A lone tyrosine sits amid the leucines, isoleucines and valines of a long, helical binding site. It belongs to our target, the BnaA08g20020D protein from Brassiceae, which we approach with a 65-residue, three-helix minibinder.

Target sequence: MSSRRSSRSRQSGSSRISDDQISDLVTKLQHLIPELRRRRSDKVSASKVLQETCNYIRNLHREVDDLSDRLSELLASTDDDSAEAAIIRSLLNY

Starting binder: MSGESEFEREKRKKRELAELAFLLGDLYKAAEENGDDEILEALEEAGAEEAIEIAEKAYEEEAKS

Backbone model:
Amino acid sequence: MSSRRSSRSRQSGSSRISDDQISDLVTKLQHLIPELRRRRSDKVSASKVLQETCNYIRNLHREVDDLSDRLSELLASTDDDSAEAAIIRSLLNY
Amino acid sequence: MSGESEFEREKRKKRELAELAFLLGDLYKAAEENGDDEILEALEEAGAEEAIEIAEKAYEEEAKS
Repeated sequence: MSSRRSSRSRQSGSSRISDDQISDLVTKLQHLIPELRRRRSDKVSASKVLQETCNYIRNLHREVDDLSDRLSELLASTDDDSAEAAIIRSLLNY
Repeated sequence: MSGESEFEREKRKKRELAELAFLLGDLYKAAEENGDDEILEALEEAGAEEAIEIAEKAYEEEAKS
């Protein structure tokens, strides 16, 4: 019952290496996000970075789905044995 | 502007999805191992489990068959 209210205990003592790991991962995510990439890491909260990362993933997924639909249409009009079909099939995971 | 074909653009976007999913997964593991409830809450509030599943589907398509 007391796990969430004991936040202080996880920050104490020898967890400094673990905090560096978590901070490093958040910073790596920040640098992959176009809107956040140029911002200073001490000016962007971890919560903001994570929200923007998940939003960016959703946007990228939408773009990939749109590209996959167009490539599937191209595949349907292309000989299945062609080199182009093989490339398209690998991208679409056929 | 872009010398990229649609094939190369999709491949690049799938790779970017994979990198993002990998980093989020590593962050979940690190937060769980260290009991960092603040990070775990932020991941849940952002919908990171859903986002990871979405990204994994996109790049698993490249790897599965």

Every structure and binding outcome here is a computer prediction, not a measurement. Each variant is built on the best binder so far, the working design, and compared with it. Replaced residues always belong to the binder, and the partners they touch to the target.

## Facing the tyrosine

Binder Leu20 lies against target Leu32, Tyr56 and Ile57, Lys13 forms a salt bridge with Glu63, Ile39 touches Ile22, and Glu41 has no steady partner. Does it hurt binding to put tyrosine in place of Lys13, glutamate in place of Leu20, glutamine in place of Ile39 and arginine in place of Glu41?

Yes, predicted binding falls sharply, so we keep the starting design. The salt bridge disappears, Gln39 only grazes the target, and Glu20 sits among the leucine's old neighbours. Burying that charge is probably costly, though any of the replacements may contribute.

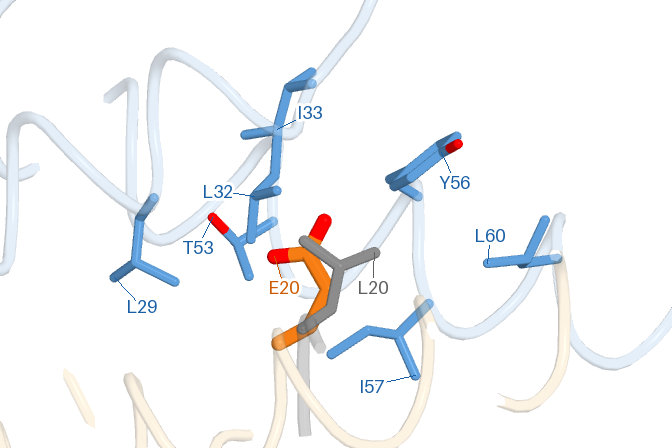
Glutamate (orange) in place of Leu20 (gray), with target residues including Leu32, Tyr56 and Ile57 in blue. These views use one predicted model apiece and draw its polar contacts as dashes; the text goes by what most predictions agree on, which may be fewer bonds.

## Two early glutamates

Binder Glu4 makes no lasting contact, while Glu6 touches target Leu67 and pairs with Arg70. Can you tell whether binding improves with leucine in place of Glu4 and isoleucine in place of Glu6?

Yes, predicted binding improves, and both join the working design. Leu4 meets Glu84 and Ile88, with a backbone hydrogen bond to the former, and Ile6 rests against Leu67 and Leu71. Together they seem to cover enough hydrophobic surface to outweigh the lost salt bridge.

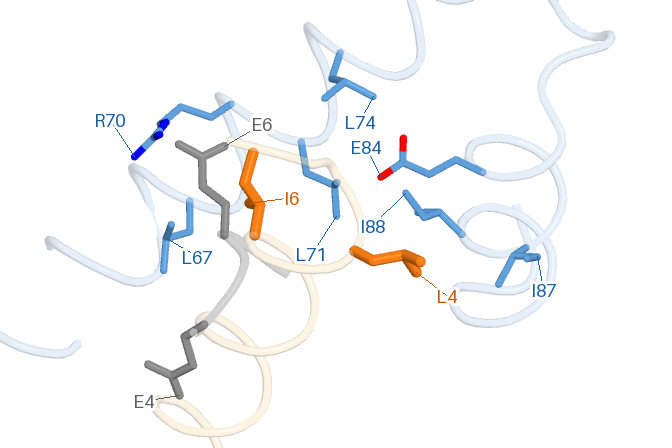
Leucine in place of Glu4 and isoleucine in place of Glu6, near target Leu67, Leu71, Glu84 and Ile88.

## Along the first helix

Binder Gly3 and Glu10 hydrogen-bond to target Glu84 and Ser68 respectively, Lys13 pairs with Glu63, and Leu17 touches Ile57 and Leu60. Is binding better, worse or the same with alanine in place of Gly3, glutamine in place of Glu10, isoleucine in place of Lys13 and methionine in place of Leu17?

About the same, by prediction, and a tie leaves the working design unchanged. Gln10 adds a hydrogen bond to the backbone of Val64, and binder Arg9 takes over the salt bridge to Glu63, perhaps compensating for the missing lysine.

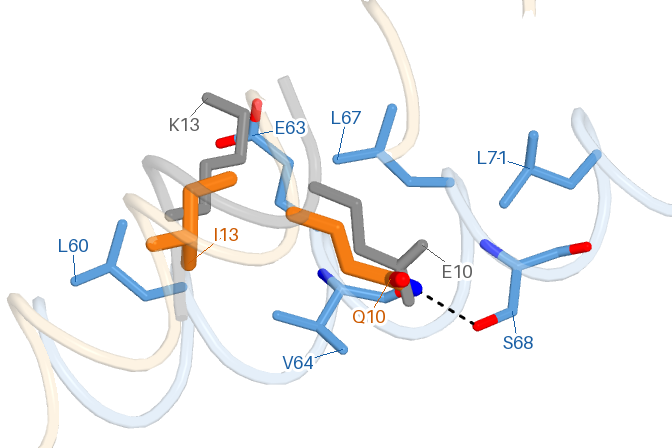
Glutamine in place of Glu10 and isoleucine in place of Lys13, near target Glu63, Val64 and Ser68.

## A pair of leucines

Besides its salt bridge, binder Lys13 touches target Leu60 and Leu67; Ala30 touches Gln21. How does a variant with leucine in place of both Lys13 and Ala30 stack up against the working design?

It is computed to be roughly level. Leu13 contacts Glu63 and Val64, and Leu30 adds Ile22. Binder Arg9 again pairs with Glu63, which may make the lysine dispensable.

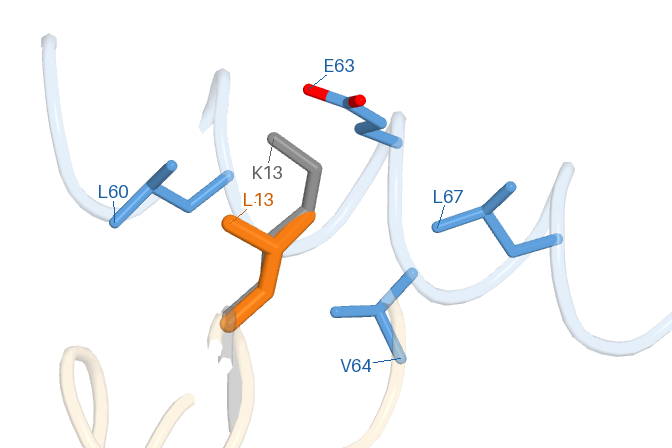
Leucine in place of Lys13, near target Leu60, Glu63, Val64 and Leu67.

## Reversing a charge

Binder Met1 grazes target Arg70, and Arg9 rests on Leu67 near that same positive charge. Glu10 bonds to Ser68, and Leu23 touches Lys28 and Leu29. Should we expect higher affinity from serine in place of Met1, glutamate in place of Arg9, glutamine in place of Glu10 and isoleucine in place of Leu23?

No, essentially no change is expected. Glu9 removes the like-charge pairing but forms no salt bridge. Ile23 adds Leu25, while binder Leu4 and Phe7 lose hydrophobic contacts, so gains and losses may cancel.

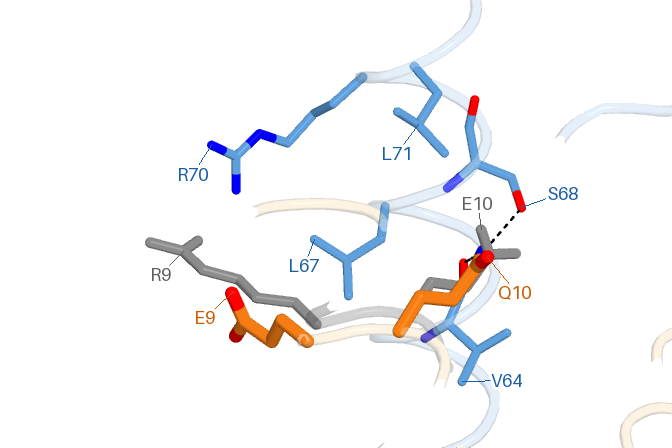
Glutamate in place of Arg9 and glutamine in place of Glu10, near target Leu67, Ser68 and Arg70.

## Two tyrosines

Binder Leu27 nestles among target Ile22, Leu25, Val26 and Leu50, a turn from where Ala30 meets Gln21. Does tyrosine in place of both Leu27 and Ala30 hurt binding?

Yes, modelled binding weakens, and neither is kept. Yet Tyr27 adds Leu29, and Tyr30 hydrogen-bonds to Asp19. More contact need not mean a better fit: a large ring with a polar tip may suit this aliphatic cluster less than leucine does.

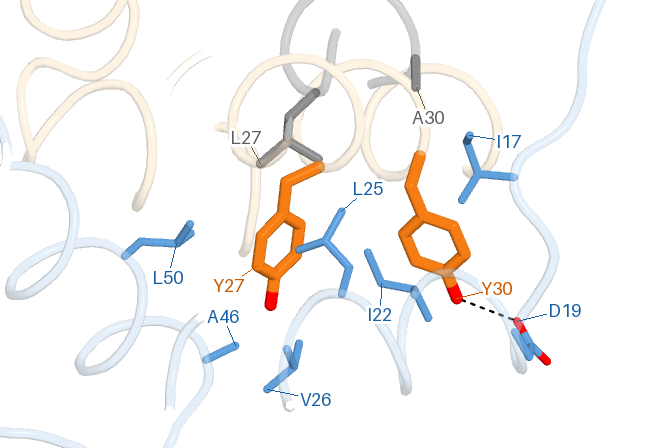
Tyrosine in place of Leu27 and Ala30, near target Asp19, Ile22, Leu25 and Leu50.

## Rings for small residues

Binder Gly3 offers target Glu84 only a backbone hydrogen bond, and Ala30 touches only Gln21. Would you say binding improves with phenylalanine in place of both Gly3 and Ala30?

No, predicted binding is on a par. Phe3 reaches Leu71, Leu74, Ile88 and Leu91, and Phe30 adds Leu25. Losing the hydrogen bond, along with binder Leu4's contact with Ile88, may offset the extra coverage.

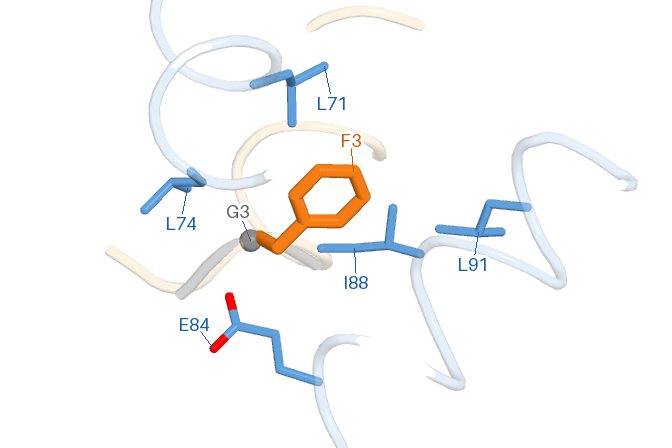
Phenylalanine in place of Gly3, near target Leu71, Leu74, Ile88 and Leu91.

## Larger side chains on two helices

Binder Phe7 touches target Leu71, Leu91 and Leu92; Lys14 touches Val64; Leu23 meets Lys28 and Leu29; and Ala46 meets Leu50, Gln51 and Cys54. Are we better off, worse off or the same with tyrosine in place of Phe7, arginine in place of Lys14, tyrosine in place of Leu23 and leucine in place of Ala46?

The same, in computed binding. Tyr7 and Arg14 keep the old partners, Tyr23 gains Leu32, and Leu46 loses Cys54. The added bulk seems to be accommodated without net benefit.

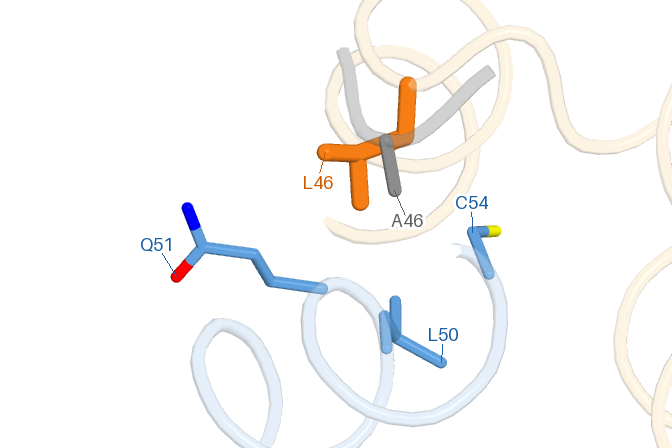
Leucine in place of Ala46, near target Leu50, Gln51 and Cys54.

## A flexible chain for a ring

Binder Phe7 still faces its cluster of target leucines, and Lys14 still touches Val64. How does methionine in place of Phe7, with arginine in place of Lys14, compare with the working design?

Predicted binding is roughly level. Met7 keeps those leucines and adds Ile88, while Arg14 hydrogen-bonds to Ser68. Binder Ile6 and Arg9 lose contacts, possibly evening the balance.

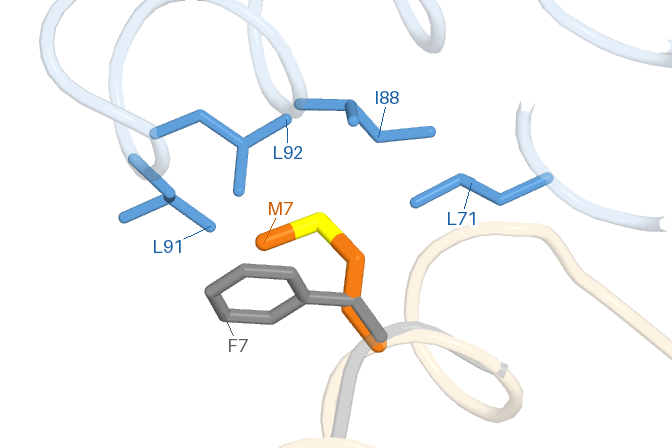
Methionine in place of Phe7, near target Leu71, Ile88, Leu91 and Leu92.

## One smaller, one larger

Binder Leu17 sits against target Ile57 and Leu60, about three turns from Phe7 and its leucine partners. Is affinity expected to rise with threonine in place of Phe7 and tryptophan in place of Leu17?

No, a large decrease is expected, and we keep neither. Thr7 loses Leu92, while Trp17 spreads onto His61 and Val64. Threonine may be too small and polar, or tryptophan may crowd the interface; this variant cannot separate the two.

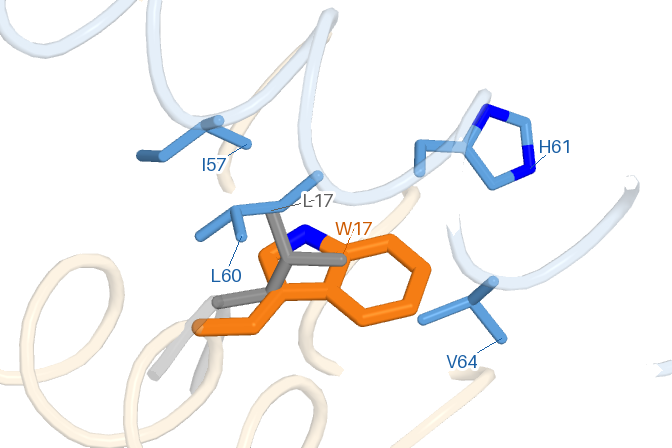
Tryptophan in place of Leu17, near target Ile57, Leu60, His61 and Val64.

## The first helix and a loop

Binder Leu4 touches target Glu84 and Ile88, Phe7 the leucine cluster, and Glu19 Leu32, while Gly47 skims Cys54 and Arg58. Does binding suffer with phenylalanine in place of both Leu4 and Gly47, methionine in place of Phe7 and leucine in place of Glu19?

Yes, it is predicted to suffer, so the working design stands. Phe4 trades the leucine's partners for Ile87. Phe47 settles on Thr53, Cys54 and Ile57, while binder Ala46 and Ala51 lose Cys54. The rings may be displacing useful packing.

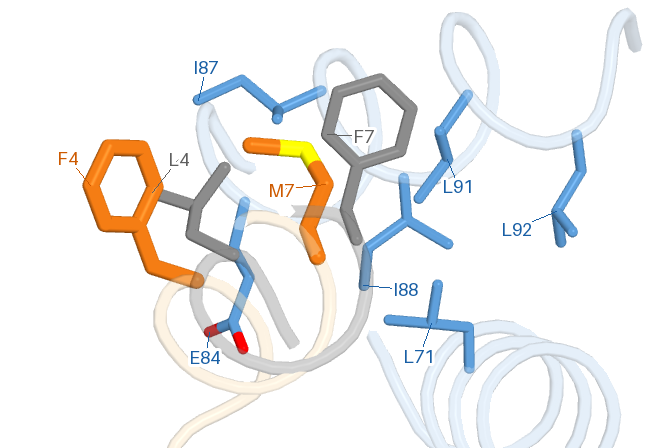
Phenylalanine in place of Leu4 and methionine in place of Phe7, near target Leu71, Ile87 and Leu91.

## Around the target's cysteine

Binder Ala46 and Ala51 both touch target Cys54, Leu43 touches Leu50, and Asn34 touches Ser18. Can you say whether binding improves with leucine in place of Asn34, glutamine in place of Leu43, arginine in place of Ala46 and lysine in place of Ala51?

No, predicted binding declines steeply, and none is retained. Leu34 gains Asp19 and Ile22, but Gln43 hardly reaches Leu50, Arg46 keeps only Gln51, and Lys51 approaches positively charged Arg58. Lost hydrophobic packing and repulsion are both plausible causes.

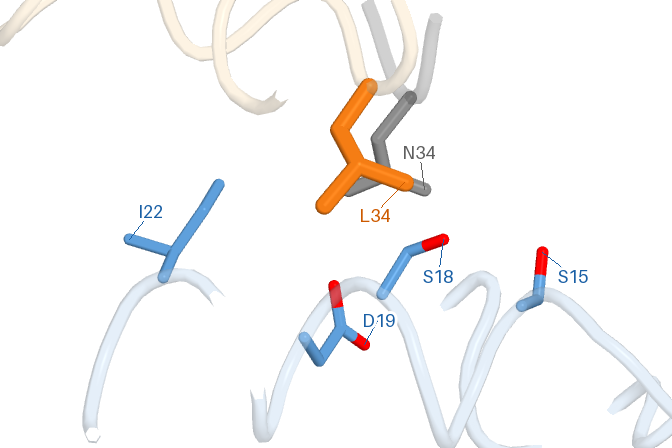
Leucine in place of Asn34, near target Ser18, Asp19 and Ile22.

## The chain's tip and position 30

Binder Met1 brushes target Arg70, and Ala30 meets Gln21. Is the variant with aspartate in place of Met1 and tyrosine in place of Ala30 better, worse or the same?

The same, as modelled. Asp1 finds no steady partner, and Tyr30 lies on Ile22 and Leu25. This tolerance suggests that Tyr27 is the likelier problem in the double-tyrosine variant.

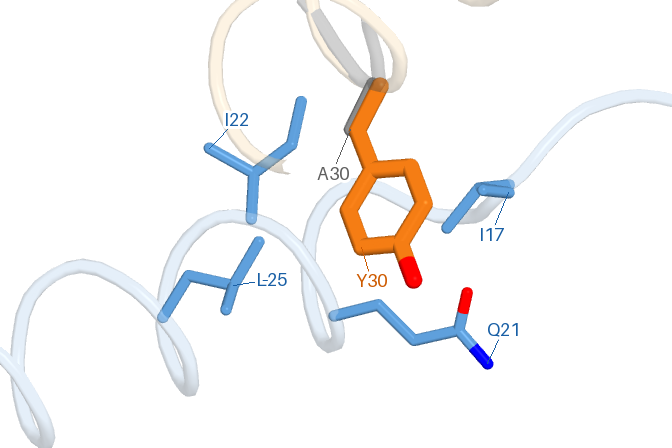
Tyrosine in place of Ala30, near target Gln21, Ile22 and Leu25.

## Serines and alanines

Binder Met1 skims target Arg70, Gly3 bonds to Glu84, Asn34 touches Ser18, and Ile54 leans on His61. How does a variant stack up with serine in place of both Met1 and Ile54, and alanine in place of both Gly3 and Asn34?

It comes out ahead in predicted binding and becomes the working design. Ser54 hydrogen-bonds to His61, which binder Ala58 now touches too. Ala3 meets Ala85, while Ser1 and Ala34 make only glancing contact. The new bonding may help, as may alanine's preference for helices, but no single replacement can claim the gain.

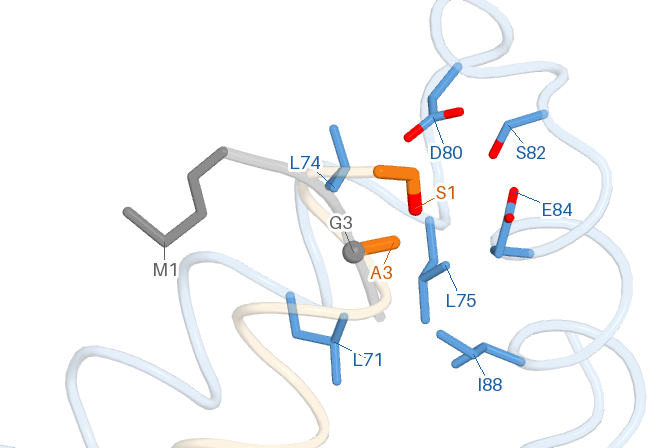
Serine in place of Met1 and alanine in place of Gly3, near target Asp80, Ser82, Glu84 and Ile88.

## Across all three helices

Binder Leu4 touches target Glu84 and Ile88; Ala42 touches Ser47; Ala46 meets Leu50, Gln51 and Cys54; and Ala58 meets His61. Would you expect higher affinity with alanine in place of Leu4, serine in place of Ala42 and arginine in place of both Ala46 and Ala58?

No, a decrease is expected, so none carries forward. The binder's new Arg58 forms a salt bridge with Asp65, but Ala4 has no steady contact and Arg46 loses Leu50. Hydrophobic coverage again appears to matter more than a charge pair.

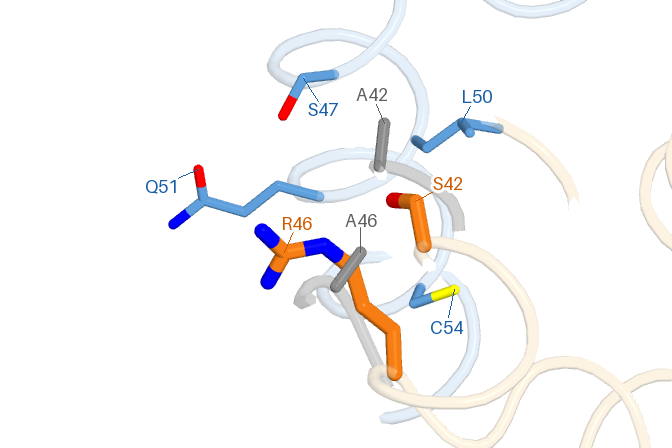
Serine in place of Ala42 and arginine in place of Ala46, near target Ser47, Leu50, Gln51 and Cys54.

## Two close relatives

Binder Glu16 hydrogen-bonds to target Tyr56 and lies against it and Leu60; Leu23 touches Lys28 and Leu29. Does glutamine in place of Glu16, with isoleucine in place of Leu23, hurt binding?

No, predicted binding is essentially unchanged. Gln16 loses the packing but keeps the hydrogen bond, which apparently needs no charge, and Ile23 adds Leu25.

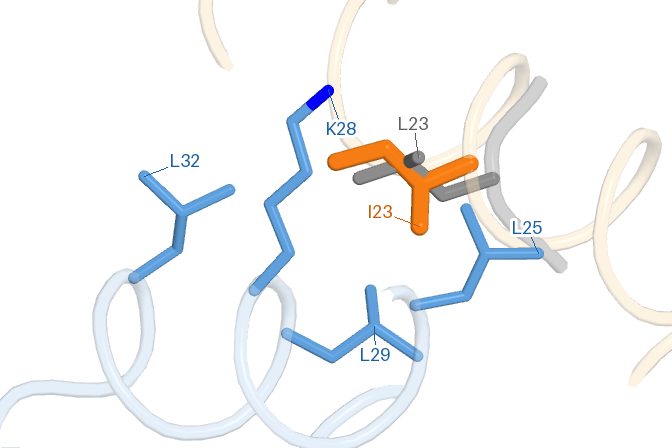
Isoleucine in place of Leu23, near target Leu25, Lys28 and Leu29.

## Moving a hydroxyl

Binder Ala42 touches target Ser47, and Ser54 hydrogen-bonds to His61. Do you think binding improves with serine in place of Ala42 and alanine in place of Ser54?

No, computed binding is on a par. Ser42 keeps Ser47, Ala54 touches His61 without bonding, and binder Ala46 regains a backbone hydrogen bond to target Arg58. The bonds to the histidine therefore look replaceable, a caution against crediting them with the earlier gain.

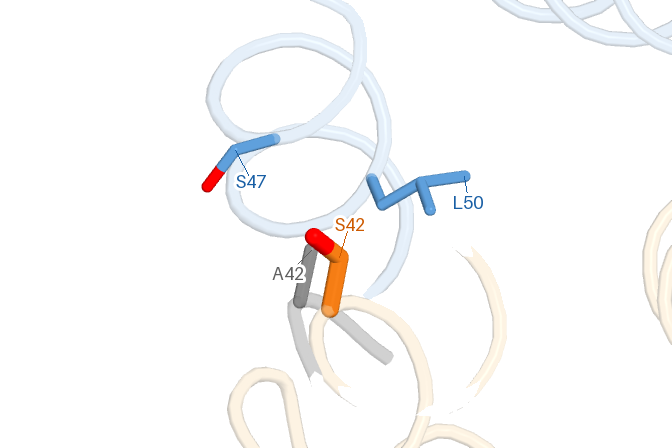
Serine in place of Ala42, near target Ser47 and Leu50.

## Neighbouring acids

Binder Asp36 touches target Ile22 close to the similarly charged Asp19, and Leu23 lies on Lys28 and Leu29. Is binding better, worse or the same with tyrosine in place of Leu23 and methionine in place of Asp36?

It is predicted to be the same. Tyr23 adds Leu32, and Met36 keeps Ile22 without the charge. Any repulsion at this loop is probably mild.

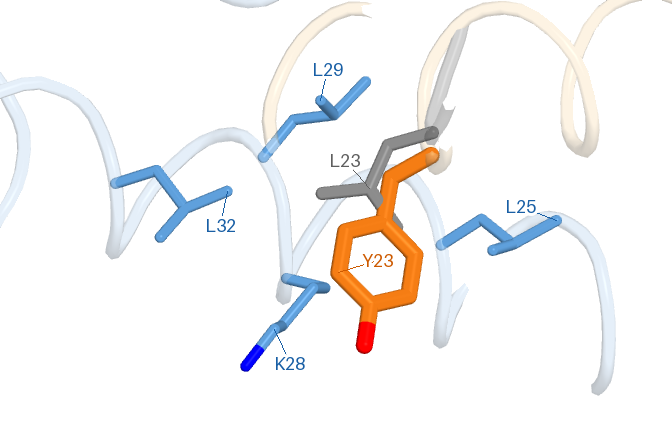
Tyrosine in place of Leu23, near target Lys28, Leu29 and Leu32.

## Redistributing bulk

Binder Ala51 sits against target Cys54 and Ile57, Leu23 against Lys28 and Leu29, and Asp36 against Ile22; Ala34 grazes Ser18 and Ile22. Where does a variant stand with phenylalanine in place of Leu23, leucine in place of Ala34, alanine in place of Asp36 and arginine in place of Ala51?

Far behind the working design in predicted binding. Phe23 and Leu34 gain contacts, but Arg51 approaches target Arg58, and nearby contacts with Leu50 and His61 are lost. A long, positive side chain at 51 is again suspect, although both variants carrying one also contain Leu34.

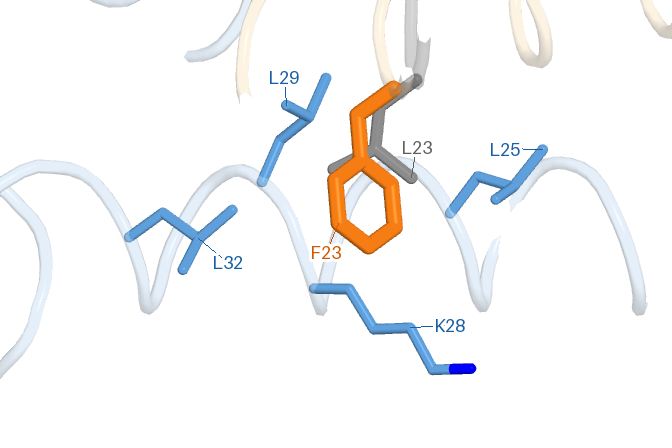
Phenylalanine in place of Leu23, near target Lys28, Leu29 and Leu32.

## What does this target want?

The best design overall carries Ser1, Ala3, Leu4, Ile6, Ala34 and Ser54. It is predicted to bind better than the starting binder, and its interface is modelled with confidence.

Final binder: SSALSIFEREKRKKRELAELAFLLGDLYKAAEEAGDDEILEALEEAGAEEAIESAEKAYEEEAKS

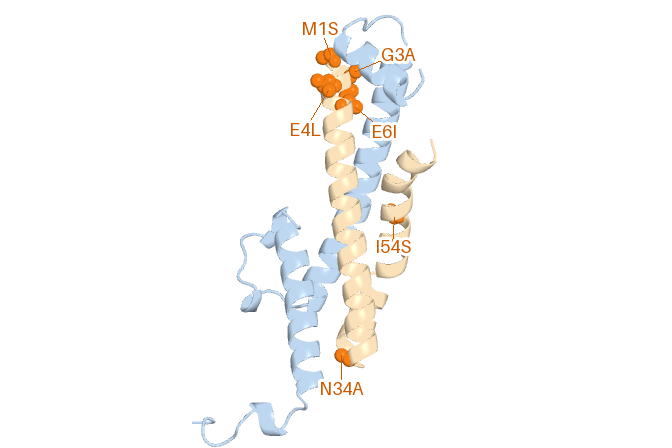
The final complex, with the target pale blue, the binder pale orange and side chains that differ from the start as orange spheres.

The predictions favor a long hydrophobic stripe on the binder's first helix. Leu4, Ile6 and Phe7 cover target Leu67, Leu71 and Ile88; Leu17 and Leu20 cover the surface around Tyr56 and Ile57; and Leu27 fits among Ile22, Leu25, Val26 and Leu50. On the other helices, they favor keeping hydrophobic Ile39 and Leu43, uncharged residues at 46 and 51, and serine or alanine at 54, facing target His61.

There is latitude at binder positions 13, 23 and 30, and position 7 accepts methionine or tyrosine. Either glutamate or glutamine at 16 supplies the hydrogen bond to the target's tyrosine.

Because the replacements come in groups, the cautions remain inferences. The predictions lean against charge at binder position 20, large rings at 17, 27 or 47, polar residues at 39 or 43, much smaller side chains at 4 or 7, and long, positive ones at 46 or 51, near the target's Arg58.